# Substitutions in an antibody Fv against Serratia DNA polymerase III subunit theta

The starting design was an antibody Fv whose loops lay across helices and an adjoining loop of DNA polymerase III subunit theta from Serratia.

Target: MSLYYRGYSGNYVGKLHADIAASCVAGKERLNLPVTPALVEAEQPEHLRRYFKQRLEHYRQVAQRLPPEKING

Starting design: VH: QVQLQESGPGLVKPSETLSLTCTVSGFSVSDNALHWVRQAPGKGLEWLGVIDTSGETVYNTPFTSRLTISVDTSKNQFSLKLSSVTAADTAVYYCARDDYFALEHWGQGTLVTVSS VL: EIVLTQSPDFQSVTPKEKVTITCRASQSVIFFLHWYQQKPDQSPKLLIKHISVLESGIPSRFSGSGSGTDFTLTINSLEAEDAATYYCQQAFTATATFGQGTKLEIK

This is the structural model for those sequences.
Amino acid sequence: MSLYYRGYSGNYVGKLHADIAASCVAGKERLNLPVTPALVEAEQPEHLRRYFKQRLEHYRQVAQRLPPEKING
Amino acid sequence: QVQLQESGPGLVKPSETLSLTCTVSGFSVSDNALHWVRQAPGKGLEWLGVIDTSGETVYNTPFTSRLTISVDTSKNQFSLKLSSVTAADTAVYYCARDDYFALEHWGQGTLVTVSS
Amino acid sequence: EIVLTQSPDFQSVTPKEKVTITCRASQSVIFFLHWYQQKPDQSPKLLIKHISVLESGIPSRFSGSGSGTDFTLTINSLEAEDAATYYCQQAFTATATFGQGTKLEIK
Repeated sequence: MSLYYRGYSGNYVGKLHADIAASCVAGKERLNLPVTPALVEAEQPEHLRRYFKQRLEHYRQVAQRLPPEKING
Repeated sequence: QVQLQESGPGLVKPSETLSLTCTVSGFSVSDNALHWVRQAPGKGLEWLGVIDTSGETVYNTPFTSRLTISVDTSKNQFSLKLSSVTAADTAVYYCARDDYFALEHWGQGTLVTVSS
Repeated sequence: EIVLTQSPDFQSVTPKEKVTITCRASQSVIFFLHWYQQKPDQSPKLLIKHISVLESGIPSRFSGSGSGTDFTLTINSLEAEDAATYYCQQAFTATATFGQGTKLEIK
């Protein structure tokens, strides 16, 4: 029997914190603010780094779909 | 086919413990976190808490002393216990499956009335 | 604690018109804002997650936008079946909260 998987299991609070970090990276990138994604990834617990990278890509896509907020260069 | 169904007594006396079960199918309780949400008649949605697959729980602040959410992997079920109930706890109670911090699939809800 | 304030509480609308519902958060929730629809006597249904991502099966007349603290759900060309109460929900903290709801009625 195949496992039904939604890409989320265990450690709810840890994953929430990783998602917030990933969304902050994507938000800064959208606004052309300085950010080093590899450094933010390295700050995550090791068992959440793959999860963090997957969520970062998700939030990059969300950020691209949003209308421009302001002209900051 | 993800399905969630709440069950439990529809009537609970004041000061007693409200006890509900959420039976799930189409996924394992070990694979997803589950939320409990309630809605008093004619009112809005109130988030109660979440339990993850490791058994870690987070409860909404007003409920931290009265609420227990648990999981039974052998029965593929989640449970809610709310102690010391009053009429203010009369509501429709929902369980819902987590999807990246949104509540993707909801049960049908079960009305619990607190009345003497 | 994050408070979500929706506006308006009630709106009476004509089919085919554009409807806008707002949700204001008491502090930034970044992308962690979701929208739900609840028809009378039914369970809530997730419409939109992370500001703007439509759930599978949701008609394209629904859209979400906003950033930080100010968010909007838009129904472009309202249909009669869209009469419902709409809720925003934040997931920026471990203790999620809902807005108070916006009820849409058909004129």

Residues are numbered sequentially along each chain. Heavy-chain CDR-H1 and CDR-H2 gathered around target Y8 through Y12, while CDR-H3 reached target R6, Y51, R55 and the helix bearing K15 and D19. The light-chain loops covered target I20, S23 and the region around Y59. All structures and binding effects described here were predicted by computation, and none was observed in an experiment. Each candidate was built on, and compared with, the best design so far, called the incumbent.

## Heavy-chain Y100N

Y100N was predicted to be strongly deleterious and was dropped. The CDR-H3 tyrosine had hydrogen-bonded to the backbone of target R6 and G7 and rested against Y51 and R55. The candidate could not be placed reliably, perhaps because asparagine is too small to span those sites.

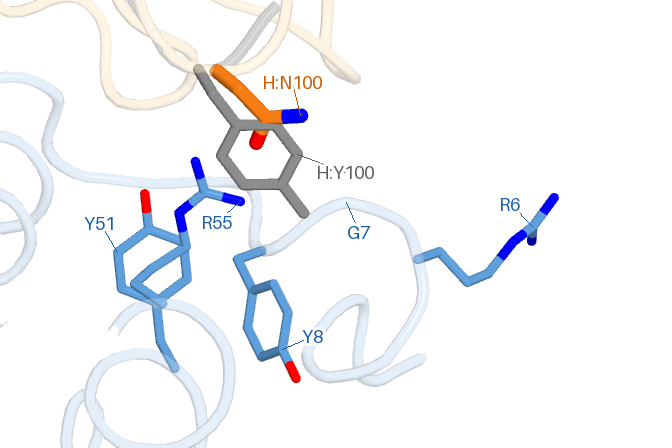
Heavy-chain Y100N, with the old side chain in gray, the new one in orange, and target R6, G7, Y8, Y51 and R55 in blue. The close-ups each come from a single predicted structure, whose polar contacts are dashed; only those that persist from model to model count as bonds in the text.

## Light-chain I30L

Predicted affinity rose with I30L, making this candidate the incumbent. In CDR-L1, isoleucine had leaned on target S23, whereas leucine only grazed I20, S23 and C24. Elsewhere, heavy-chain A33 lost contact with target Y8, and light-chain H50 lost its hydrogen bond to target Y59. These contacts did not explain the gain.

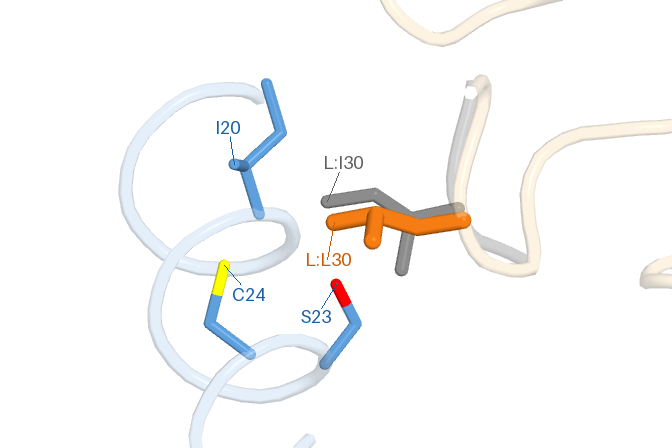
Light-chain I30L beside target I20, S23 and C24.

## Heavy-chain N32Y + Y100H

N32Y + Y100H was predicted to be neutral, so the incumbent stayed. In CDR-H1, tyrosine reached target Y5 where asparagine had lacked a stable partner. Histidine gave up target Y51 but met Y4 and hydrogen-bonded to R55. Its ring may have partly replaced the tyrosine's, or the substitutions may have offset each other.

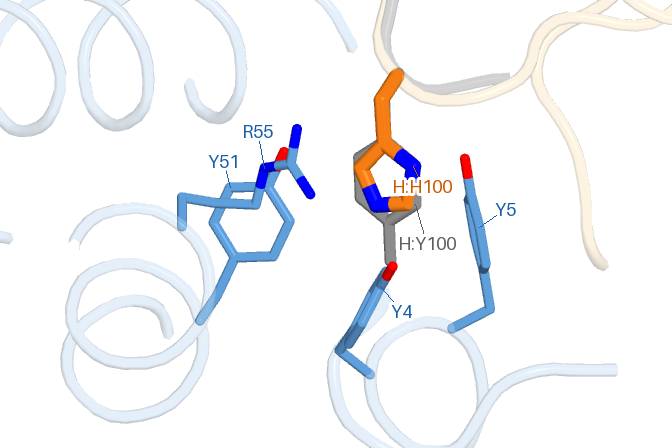
Heavy-chain Y100H with target Y4, Y5, Y51 and R55.

## Light-chain A94W

The A94W candidate was predicted to bind much worse and was discarded. The CDR-L3 alanine had skimmed target Y12, V13 and L16, while tryptophan pressed against V13, L16 and H17. The indole was probably too bulky to sit comfortably on this helix face.

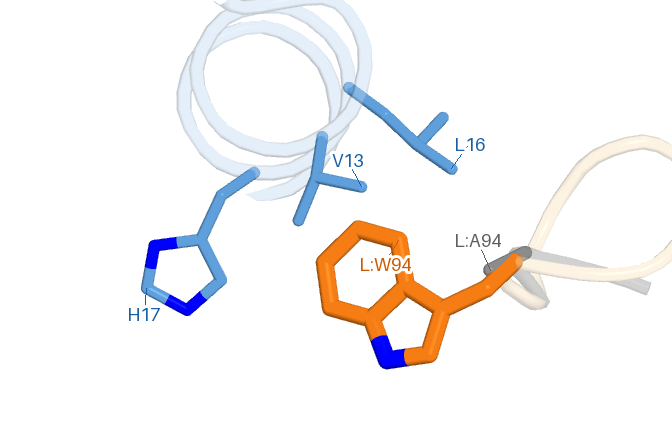
Light-chain A94W against target V13, L16 and H17.

## Heavy-chain H35I + E56Y

H35I + E56Y left predicted affinity about level and was not kept. Isoleucine lost the CDR-H1 histidine's contact with target Y12, while tyrosine brought a previously unengaged CDR-H2 position onto target G10. The loss and gain may have cancelled.

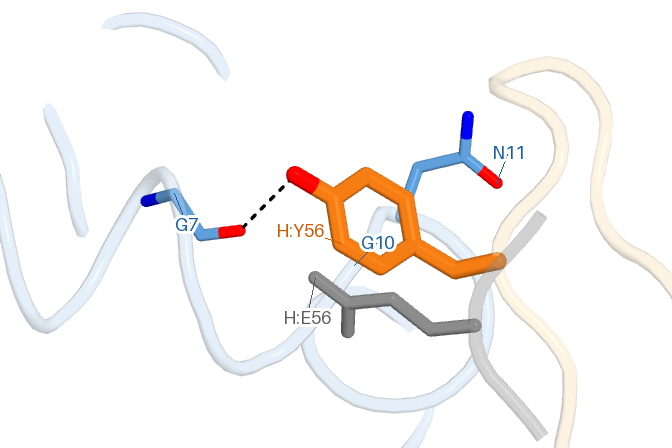
Heavy-chain E56Y near target G7, G10 and N11.

## Heavy-chain D52H + light-chain F32Y

D52H + F32Y was predicted to diminish binding greatly, and the incumbent stood. Heavy-chain D52 had touched target N11 and Y12 and hydrogen-bonded to the Y12 backbone. Light-chain F32 had lain against target D19, I20, S23 and Y59. No dependable binding arrangement emerged, and this candidate could not separate the two effects.

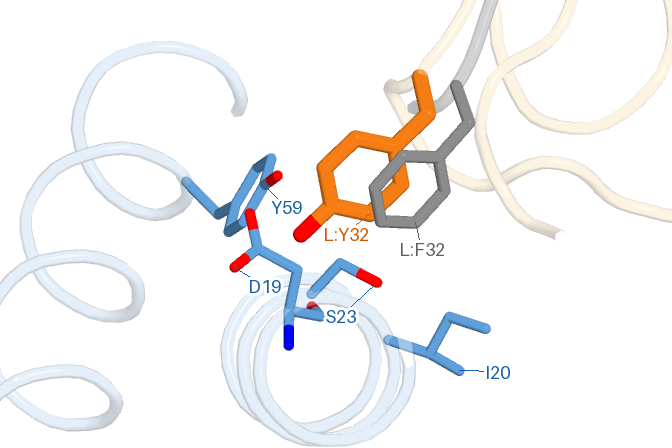
Light-chain F32Y, laid onto the earlier design's pose, with target D19, I20, S23 and Y59.

## Heavy-chain Y100E + F101M + light-chain S52Q + A94L

With Y100E + F101M + S52Q + A94L, predicted affinity fell sharply, and none was retained. The candidate, whose placement was uncertain, lacked both CDR-H3 rings: Y100 had covered target Y51 and R55, and F101 had covered target Y12, K15, L16 and D19. The two light-chain residues had made only faint contacts, so lost aromatic packing was a plausible but unisolated cause.

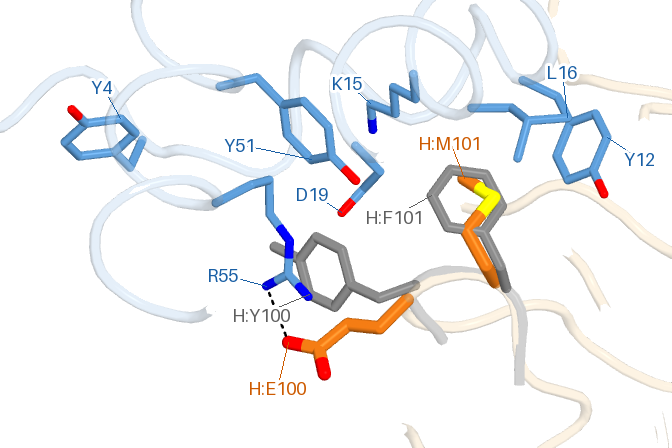
Heavy-chain Y100E + F101M among target Y4, Y12, K15, L16, D19, Y51 and R55.

## Heavy-chain D31F + light-chain L30V

D31F + L30V was predicted to be deleterious and was set aside. Heavy-chain position 31 made no lasting target contact before or after. Light-chain valine settled on target S23, as the original isoleucine had. Both are beta-branched, which hinted that leucine's shape suited this loop better, although D31F may also have contributed.

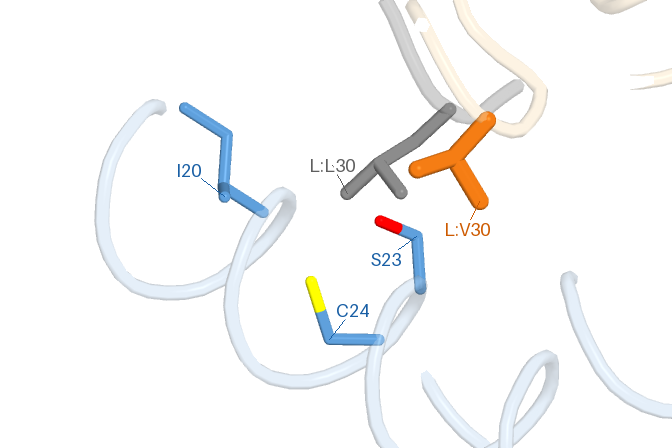
Light-chain L30V beside target I20, S23 and C24.

## Heavy-chain D52L

D52L alone was predicted to diminish binding severely and was rejected. The candidate's position on the target was unresolved. Leucine cannot accept the hydrogen bond that aspartate had made with the target Y12 backbone, suggesting that this polar contact anchored CDR-H2.

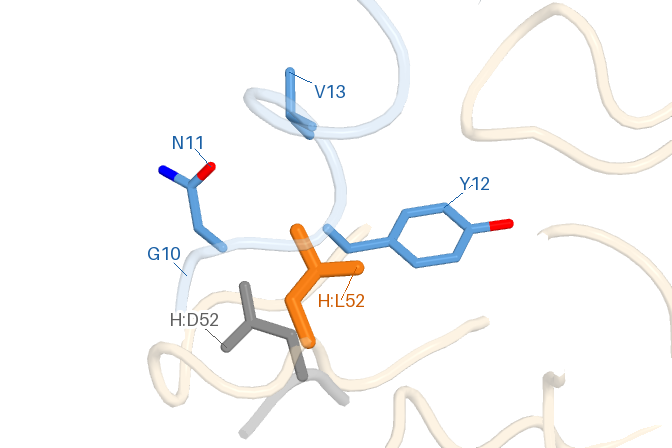
Heavy-chain D52L, laid onto the earlier design's pose, with target G10, N11, Y12 and V13.

## Heavy-chain N32Y + A33D + light-chain F32Y + A94P

N32Y + A33D + F32Y + A94P was predicted to boost binding, and all four entered the incumbent. Heavy-chain Y32 newly engaged target R6 and hydrogen-bonded to its backbone. Heavy-chain D33 kept alanine's contact with target Y12 and added a salt bridge to K15.

Light-chain Y32 traded target S23 and Y59 for hydrogen bonds to the D19 side chain and the D19 and I20 backbone. Light-chain P94 sat more firmly on target V13 and L16 than alanine had. The Fv shifted, taking heavy-chain Y100 off target Y51 and light-chain F31 off target V62 and A63. The new polar contacts plausibly outweighed these losses, but this candidate singled out no substitution.

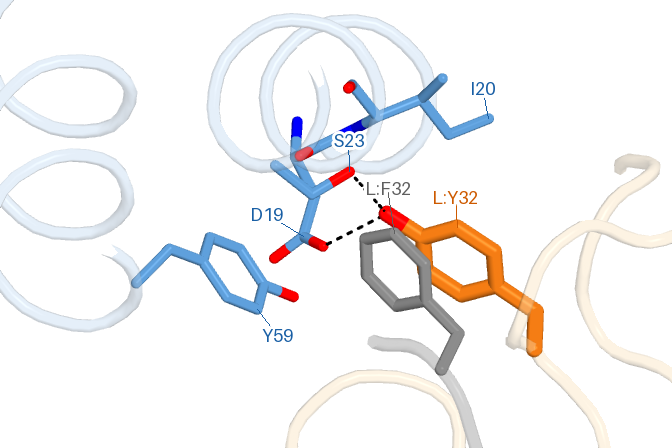
Light-chain F32Y with target D19, I20, S23 and Y59.

## Light-chain Y32F

Predicted affinity fell with the reversion Y32F, so tyrosine stayed. Without the hydroxyl, the hydrogen bonds to target D19 and I20 vanished, and the ring again lay against D19, I20, S23 and Y59. The Fv moved, and regained contacts, including heavy-chain Y100 with target Y51, did not compensate. This isolated a predicted benefit of the hydroxyl in this background, and pointed to heavy-chain D52H as the likelier problem in the earlier pairing with F32Y.

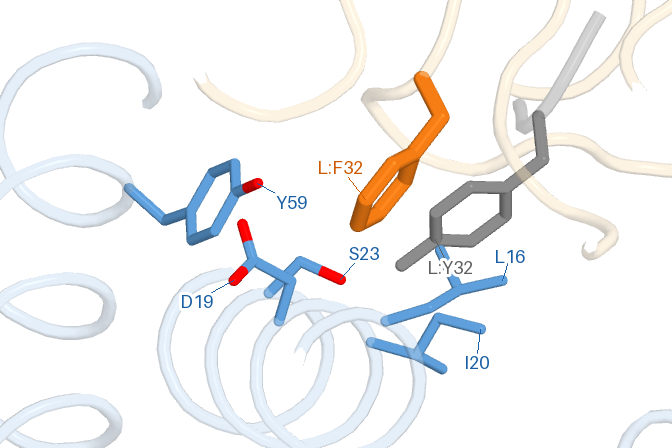
Light-chain Y32F with target L16, D19, I20, S23 and Y59.

## Heavy-chain D52N + S54H + Y100Q + light-chain F31R

The candidate carrying D52N + S54H + Y100Q + F31R was predicted to bind far worse and went no further. Light-chain R31 replaced packing on target S23 and Y59 with a salt bridge to D19 and a hydrogen bond to S23. Heavy-chain Q100 hydrogen-bonded to target R55, and heavy-chain H54 met target N11.

However, the Fv shifted, heavy-chain N52 lacked the bond to the target Y12 backbone, and heavy-chain D33, H35 and V50 all left Y12. Losing that cluster probably cost more than the new bonds supplied.

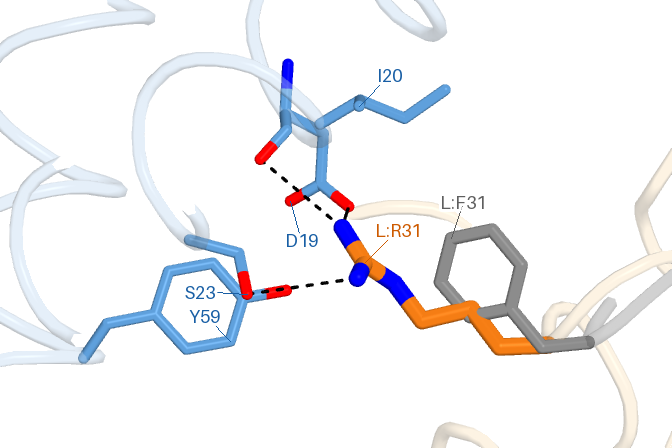
Light-chain F31R, with the old binder laid onto the new pose, near target D19, I20, S23 and Y59.

## Heavy-chain S54D

S54D was predicted to be neutral and was not adopted. Serine had brushed target G10 and N11, whereas aspartate sat against both and hydrogen-bonded to the N11 backbone. The cost of stripping water from a carboxylate may have offset that bond.

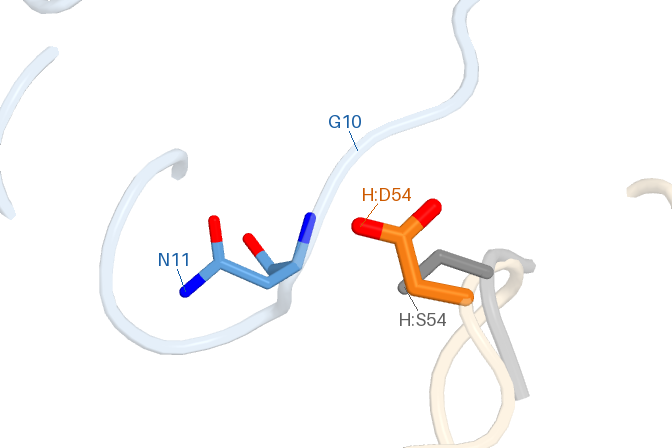
Heavy-chain S54D beside target G10 and N11.

## Heavy-chain E56N + Y100R + light-chain F31M + T93S

E56N + Y100R + F31M + T93S was predicted to diminish binding, leaving the incumbent in place. Heavy-chain R100 lost the ring's packing on target Y8 and R55 and put a positive charge near R55, a likely source of repulsion. Light-chain M31 kept target Y59 but lost S23. Heavy-chain position 56 and light-chain position 93 remained marginal contacts.

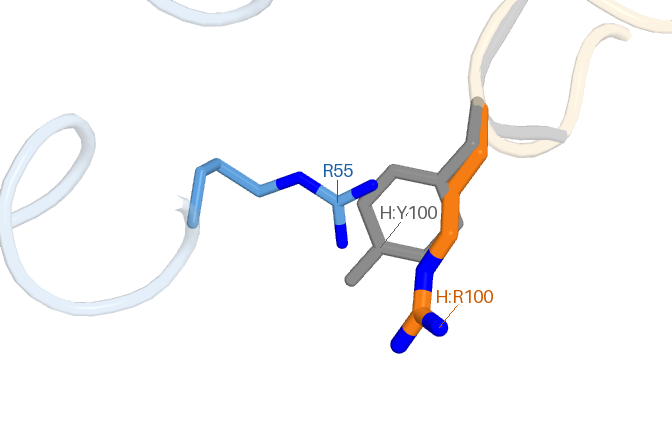
Heavy-chain Y100R, with the old binder laid onto the new pose, next to target R55.

## Light-chain F31H + A96P

F31H + A96P was predicted to be beneficial, and the candidate became the incumbent. Histidine let go of target S23 but kept a ring against Y59 and added a hydrogen bond to it. Proline lightly touched target Y12, where alanine had made no consistent contact. Light-chain Y32 gained packing on target D19, and the light-chain P94 backbone gained a hydrogen bond to target Y12. Proline may have steadied CDR-L3, though neither substitution was tested alone.

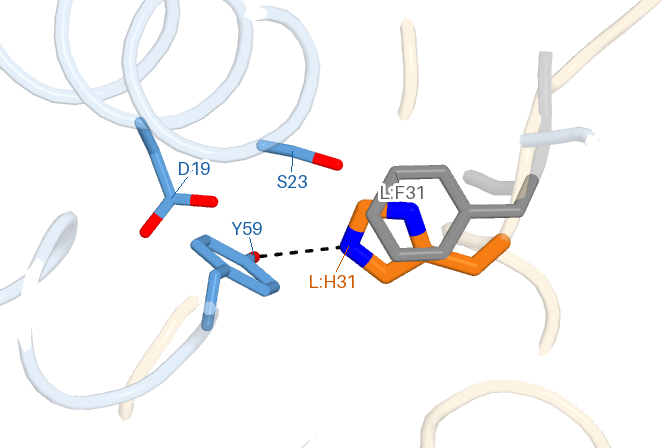
Light-chain F31H with target D19, S23 and Y59.

## Heavy-chain F27W + D52H + D98M + light-chain Y32H

Under F27W + D52H + D98M + Y32H, predicted affinity fell steeply, and the incumbent held. No trustworthy complex was obtained. Heavy-chain F27 and D98 had made little or no target contact, so the likelier causes were the removal of heavy-chain D52 from target Y12 and of light-chain Y32 from target D19 and I20. Changes in loop shape could not be excluded.

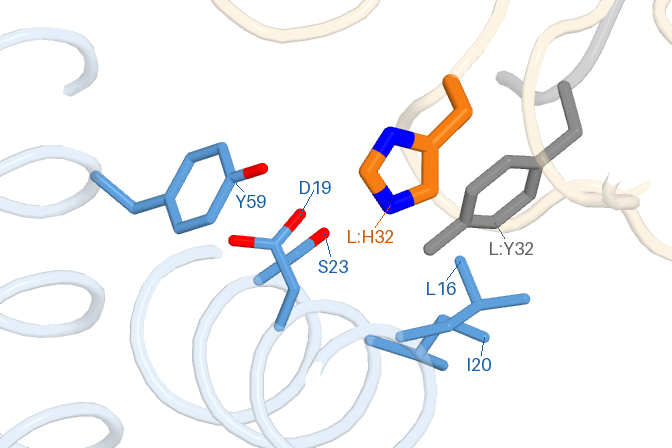
Light-chain Y32H with target L16, D19, I20, S23 and Y59.

## The resulting design and the target's preferences

The best design combined heavy-chain N32Y + A33D with light-chain I30L + F31H + F32Y + A94P + A96P. It was predicted to bind far better than the start, and its interface was modelled with confidence.

Final design: VH: QVQLQESGPGLVKPSETLSLTCTVSGFSVSDYDLHWVRQAPGKGLEWLGVIDTSGETVYNTPFTSRLTISVDTSKNQFSLKLSSVTAADTAVYYCARDDYFALEHWGQGTLVTVSS VL: EIVLTQSPDFQSVTPKEKVTITCRASQSVLHYLHWYQQKPDQSPKLLIKHISVLESGIPSRFSGSGSGTDFTLTINSLEAEDAATYYCQQAFTPTPTFGQGTKLEIK

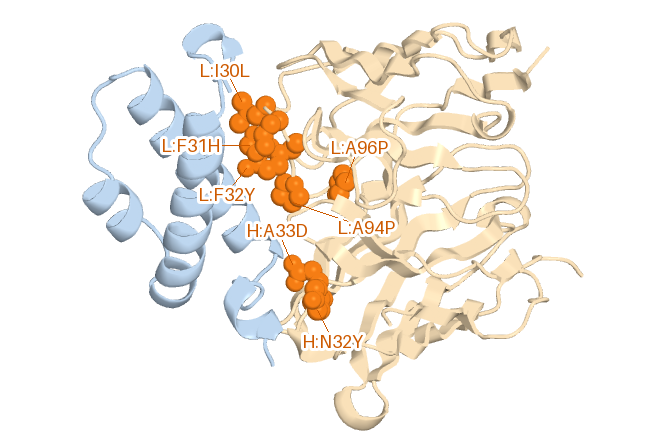
The whole final complex, with the target in pale blue, the binder in pale orange and side chains that differ from the start as orange spheres.

The predictions favored a binder centred on target Y12, surrounded by heavy-chain D33, H35, V50, V58 and F101, with its backbone bonded to an aspartate at heavy-chain 52. Acidic heavy-chain D33 and D99 paired with target K15 and R6, respectively, and a ring at heavy-chain 100 appeared to suit target R55. Among light-chain residues, they favored leucine at 30 and a tyrosine at 32 to bond with target D19 and I20. As parts of combinations, they also favored a polar ring at light-chain 31 against target Y59 and prolines at light-chain 94 and 96.

The predictions argued against replacing heavy-chain D52, putting asparagine at heavy-chain 100 or placing tryptophan at light-chain 94. Candidates with glutamine or either charge at heavy-chain 100 also fared poorly, though always alongside other substitutions. New polar bonds were favored only while the grip on target Y12 survived.